# Side-chain swaps in a minibinder against an archaeal winged helix domain

The starting design was a 66-residue minibinder that laid its second and third helices against an archaeal ArnR1-like winged helix-turn-helix domain-containing protein.

Target sequence: MSGRRIMQRSRWELILDILGVISDEGRRAKKTRIMKKAYLDWWSFEKYFAKLQERGFVEKIEDPAVGTIYGLTERGKDLQGRLKDVGAILQ

Starting binder sequence: DEIELDDPEDEKIFKKLVKDNPFSKEDIRFIKKIFKEILKNGVKDPEKGLKIIIKRMKKILKEEQQ

Backbone model:
Amino acid sequence: MSGRRIMQRSRWELILDILGVISDEGRRAKKTRIMKKAYLDWWSFEKYFAKLQERGFVEKIEDPAVGTIYGLTERGKDLQGRLKDVGAILQ
Amino acid sequence: DEIELDDPEDEKIFKKLVKDNPFSKEDIRFIKKIFKEILKNGVKDPEKGLKIIIKRMKKILKEEQQ
């Protein structure tokens, strides 16, 4: 992901980056790893991440072997796809 | 707002189509970045393309109600 998007990223780009990291980690993503790979400070990350969980896009998974991990719900995958596709097929 | 399109005519199209919609600054910046990208890729009908972008973005906003 782009390391230069923090200063100029719209809300939607920040959301898409977070969803992308979770998707790429294959439902095994730890919270701090998601934050680091999305290139967000703690305050911004917590705000967006908490909202994504509250709205049902990201689910918390308690795994006995690996601890707390996160994955995209079906609604989260749908949101990711629709955001990715806003400009798709226009050429 | 920081995003500038290369062709002034495309700026006119963008302003015309966006002003009729209740988009936030964040929404507008996202839409304009995508519009710039399709212009760069040689979209056949820029105005029609932007209408589609706006329609898709409105659907996302409706489901995201904040």

All structures and binding effects described here were computed rather than measured.

On binder helix 2, Phe30 rested against target Trp12, Glu13 and Leu83. On helix 3, Arg56 hydrogen-bonded to the target backbone at Asp85, Val86 and Ala88, while binder Met57, Ile60, Leu61 and Glu64 gathered around target Trp12. Each variant was made from, and compared with, the best design so far, called the template.

## 1. E64F

The helix 3 swap E64F was predicted to bind far better. Glutamate had lain against target Trp12 and Phe57, with a backbone hydrogen bond to Arg55. Phenylalanine lost that bond but kept both aromatic neighbours and added target Ile15, Lys51 and Leu79. This largely nonpolar patch probably suited a ring better than a carboxylate, which is costly to remove from water. The variant became the template.

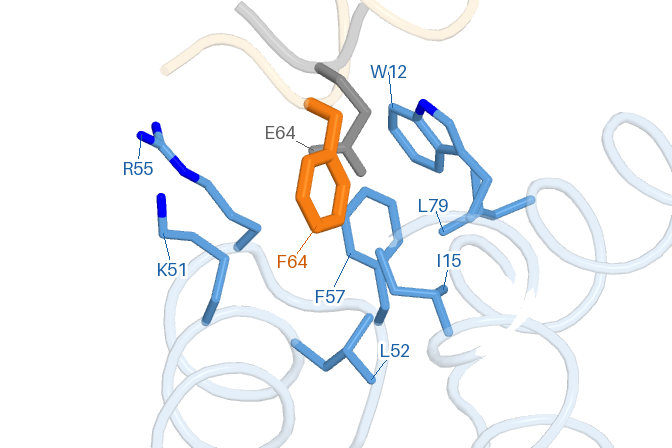
E64F, with the old side chain gray, the new one orange and target residues, including Trp12, Ile15, Phe57 and Leu79, blue. Dashes in these pictures mark polar contacts in a single prediction; some don't hold up in repeat predictions, and the text doesn't count them.

## 2. I60W

I60W, a turn earlier on helix 3, was expected to reduce affinity sharply. Isoleucine had fitted against target Trp12, Arg82 and Leu83, whereas tryptophan retained only Leu83. The binder shifted, separating its Asp27 from target Trp12 and its Phe30 from target Leu83. The indole was probably too bulky for the space, and Ile60 stayed.

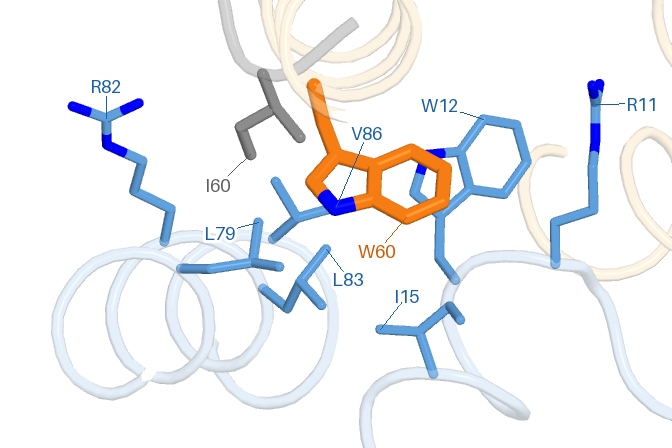
I60W beside target Trp12, Arg82 and Leu83.

## 3. E63L

With E63L in helix 3, predicted binding improved. Glutamate had formed salt bridges with target Arg75 and Arg82, but also sat near the negatively charged Asp78. Leucine nestled against target Phe57, Asp78 and Leu79, and its backbone bonded to Arg75. Added packing and relief from repulsion apparently outweighed the lost bridges. The swap was carried forward.

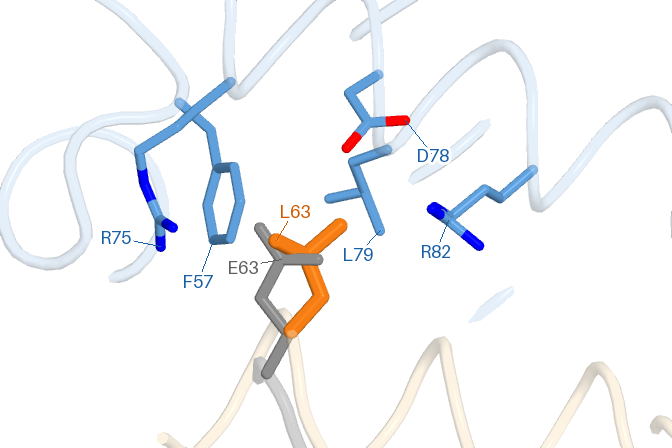
E63L among target Phe57, Arg75, Asp78, Leu79 and Arg82.

## 4. R56S

R56S, in helix 3, was predicted to be very harmful. Arginine had hydrogen-bonded to the backbone of target Asp85, Val86 and Ala88, where a helix gives way to a loop. Serine only grazed Val86. Helix ends expose carbonyl oxygens, and serine presumably lacked the reach and multiple donors needed to engage them. The template kept Arg56.

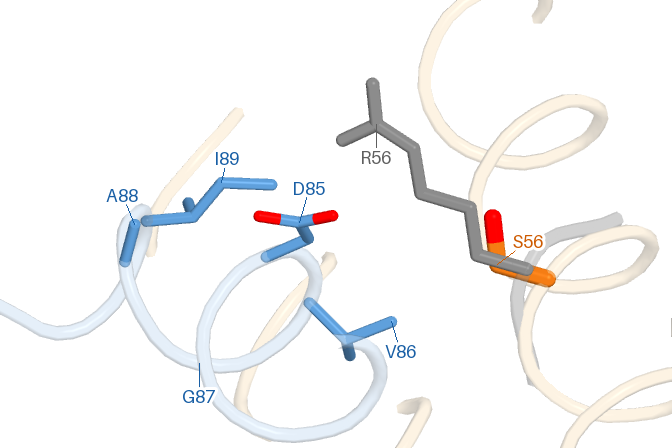
R56S near target Asp85, Val86 and Ala88.

## 5. R29L, I60V and Q65N

A variant combining R29L in helix 2 with I60V and Q65N in helix 3 was predicted to bind better. Binder Leu29 stayed against target Ser10 but gave up arginine's bonds to the Gln8 and Arg9 backbone. Binder Val60, though smaller, preserved isoleucine's contacts. Binder Asn65 bonded to target Arg55 through its side chain, where glutamine had used its backbone. Elsewhere, binder Phe30 reached target Val86. No swap could be credited individually, and all three entered the template.

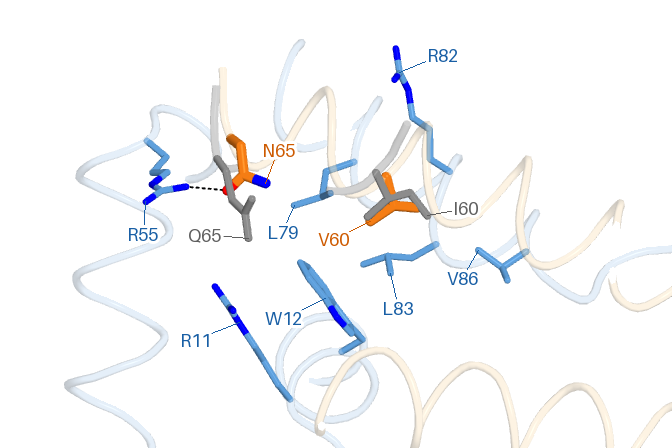
I60V and Q65N with target Trp12, Arg55, Arg82 and Leu83.

## 6. N65Y

N65Y, at the end of helix 3, left predicted binding essentially unchanged. Tyrosine replaced the hydrogen bond to target Arg55 with packing against it, and bonded to target Arg11 instead. The exchange appeared roughly even, and Asn65 remained.

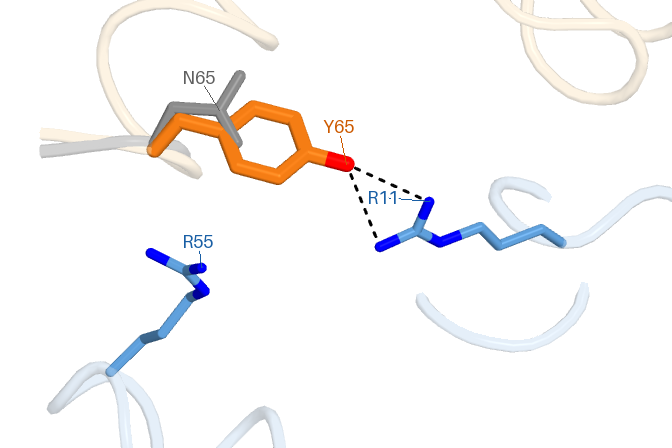
N65Y with target Arg11 and Arg55.

## 7. I3V

I3V, in the binder's N-terminal loop, was predicted to be harmless. Isoleucine had touched target Met7, also in a loop, while the shorter valine found no lasting partner. That peripheral contact probably contributed little. The template retained Ile3.

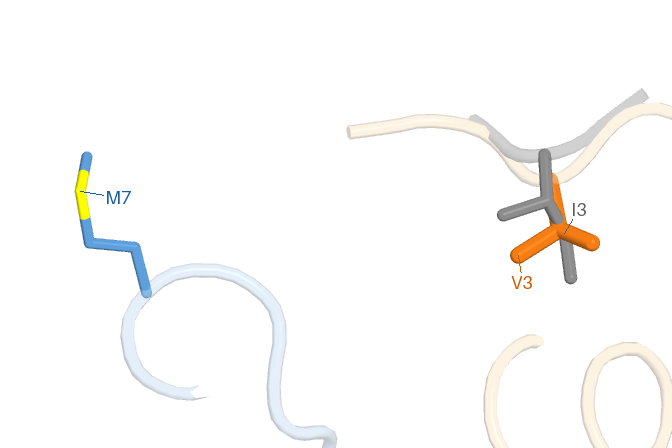
I3V near target Met7.

## 8. K59S

The helix 3 swap K59S had little effect on predicted affinity. The backbone hydrogen bond to target Arg82 persisted, and serine added another from its hydroxyl. Such a bond may gain little when it merely replaces one with water. The swap was not adopted.

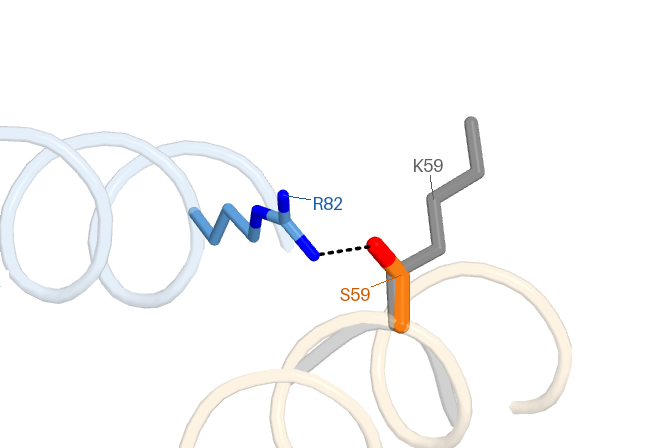
K59S beside target Arg82.

## 9. I52R, R56E and L63Y

Together, I52R, R56E and L63Y in helix 3 were expected to reduce affinity greatly. Binder Arg52 lost isoleucine's packing against target Leu90. Binder Glu56 lost arginine's bonds to the target backbone and its salt bridge with target Asp85, a residue glutamate would tend to repel. Binder Tyr63 kept leucine's neighbours and hydrogen-bonded to target Asp78. Given R56S, the charge reversal was a plausible cause, though it was not isolated. None of the swaps was kept.

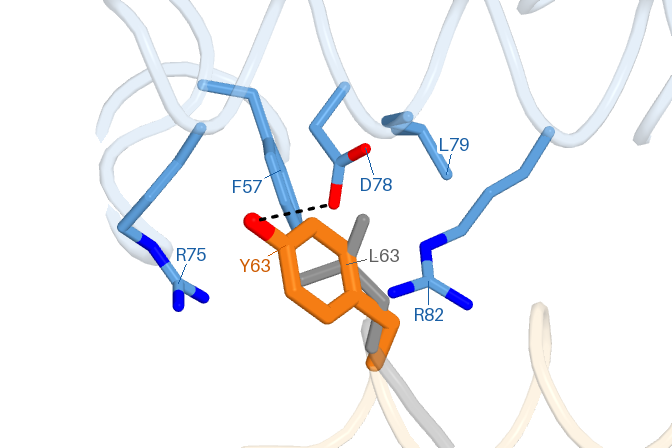
L63Y among target Phe57, Arg75, Asp78, Leu79 and Arg82.

## 10. E26S

Predicted binding was about the same after E26S in helix 2. Serine no longer packed against target Arg11 but still hydrogen-bonded to its backbone, suggesting that a small polar group could serve without a negative charge. Glu26 stayed in the template.

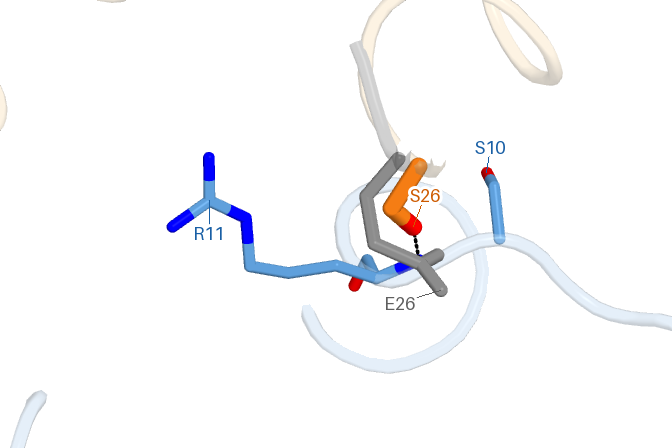
E26S beside target Ser10 and Arg11.

## 11. Q66M

Q66M, at the binder's C-terminus, was predicted to be neutral. Both glutamine and methionine merely brushed target Arg75, so the more hydrophobic side chain probably had little surface to cover. The template was left as it was.

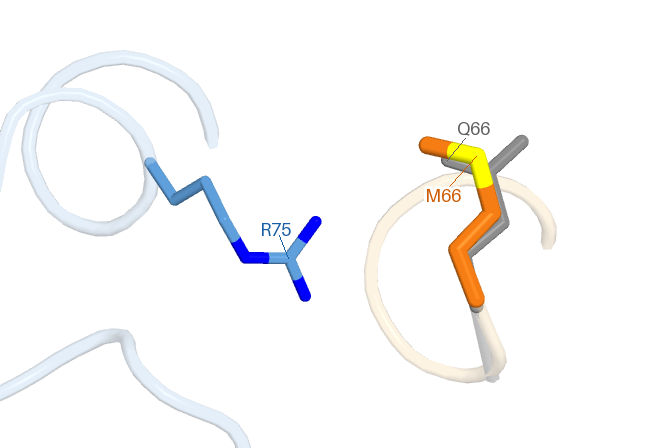
Q66M near target Arg75.

## 12. D27S, R56I and F64R

Combining D27S in helix 2 with R56I and F64R in helix 3 greatly reduced predicted binding. The variant could not be placed reliably on the target, so its contacts were unknown. In the template, Asp27 had hydrogen-bonded to target Trp12, Arg56 had held the target backbone and Phe64 had covered the nonpolar patch. Disturbing all of these may have left too little to orient the binder. The variant was set aside.

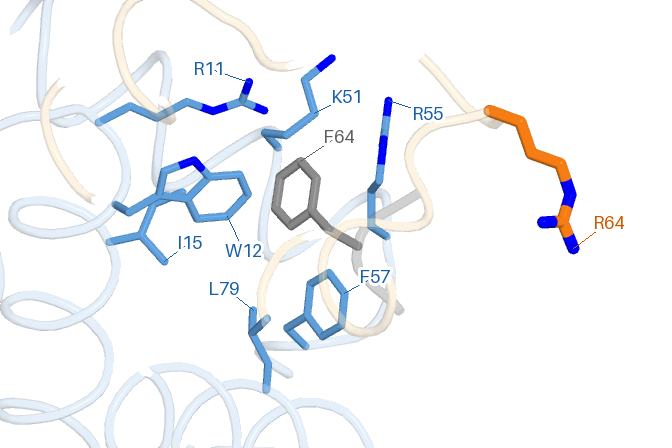
F64R, with the variant laid onto the template's pose, near target Trp12, Ile15, Phe57 and Leu79.

## 13. I38F

I38F, in helix 2, was expected to leave affinity much as it was. Phenylalanine leaned on target Leu90 just as isoleucine had, and the larger ring found no additional partner. Either hydrophobic side chain seemed adequate, and the template kept Ile38.

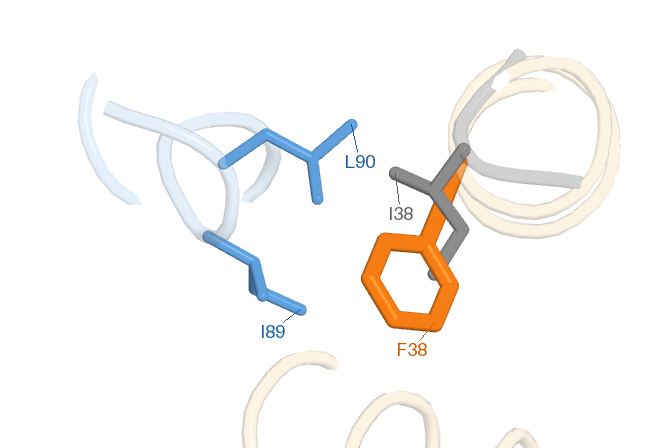
I38F beside target Ile89 and Leu90.

## 14. F30M, R56K and Q66Y

The variant carrying F30M in helix 2, R56K in helix 3 and the terminal Q66Y was predicted to bind far worse. Binder Met30 held on to target Trp12 and Val86 but lost Glu13 and Leu83. Binder Lys56 preserved the salt bridge with target Asp85 but not the backbone bonds, hinting that charge alone could not replace arginine's branched guanidinium group. Binder Tyr66, like glutamine, only skimmed target Arg75. The effects could not be separated, and no swap was retained.

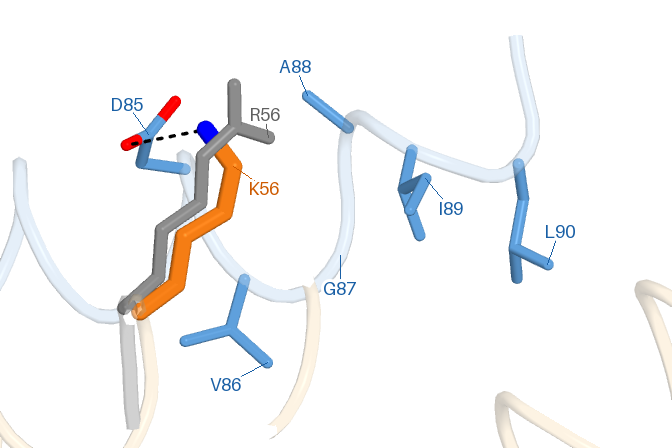
R56K near target Asp85, Val86 and Ala88.

## 15. F30R

On its own, F30R in helix 2 was predicted to be very harmful. Arginine remained against target Trp12 and Glu13 and gained a salt bridge with the latter, but lost the ring's contacts with Leu83 and Val86. Binder Arg56 also lost its bridge to target Asp85 and its bond to Ala88. The new ion pair apparently could not repay these losses, and Phe30 stayed in the template.

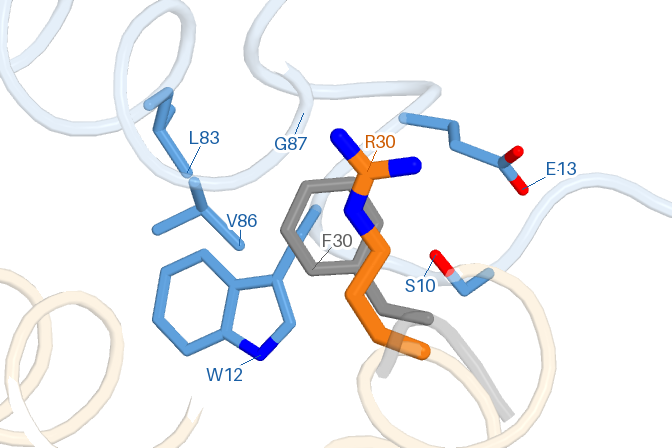
F30R among target Trp12, Glu13, Leu83 and Val86.

## 16. I38A, R56I and F64R

With I38A in helix 2 alongside R56I and F64R in helix 3, predicted affinity fell steeply. No dependable bound arrangement emerged, so new contacts could not explain the result. Alanine shortened a side chain that had met target Leu90. The similar outcome of variant 12 pointed toward the shared swaps, R56I and F64R, without distinguishing between them. The template was unchanged.

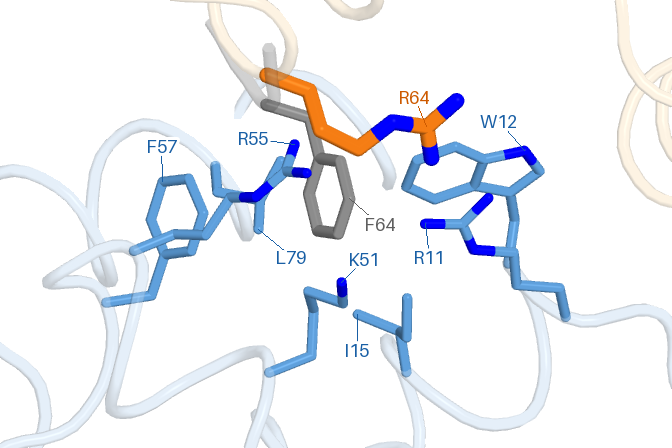
F64R in this variant, overlaid on the template's pose, with target Trp12, Ile15, Phe57 and Leu79.

## What this target wants from a binder

The best design overall was variant 5, carrying R29L, I60V, E63L, E64F and Q65N. It was predicted to bind far better than the starting design, and its interface was modelled with confidence.

Final binder sequence: DEIELDDPEDEKIFKKLVKDNPFSKEDILFIKKIFKEILKNGVKDPEKGLKIIIKRMKKVLKLFNQ

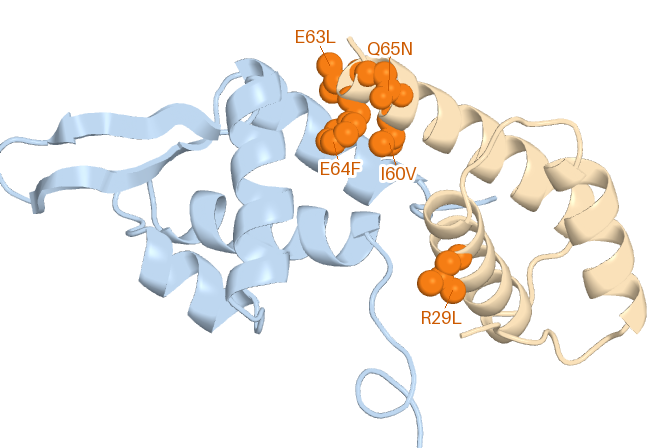
The final complex, with the target pale blue, the binder pale orange and side chains that differ from the start shown as orange spheres.

The predictions favored hydrophobic packing around target Trp12 and the neighbouring surface of Phe57, Leu79 and Leu83. On the binder, this meant phenylalanine at positions 30 and 64, leucine rather than glutamate at 63, and a compact valine or isoleucine at 60. They also favored arginine at binder position 56, bonded to the target backbone around Asp85 and Ala88. Every variant lacking it was predicted to bind far worse, although only serine was tested alone.

Binder positions 3, 26, 38, 59, 65 and 66 tolerated the single swaps tried, with no clear predicted gain. The predictions argued against crowding position 60, removing Arg56, or putting charged side chains at 30 or 64, even where a new salt bridge could form.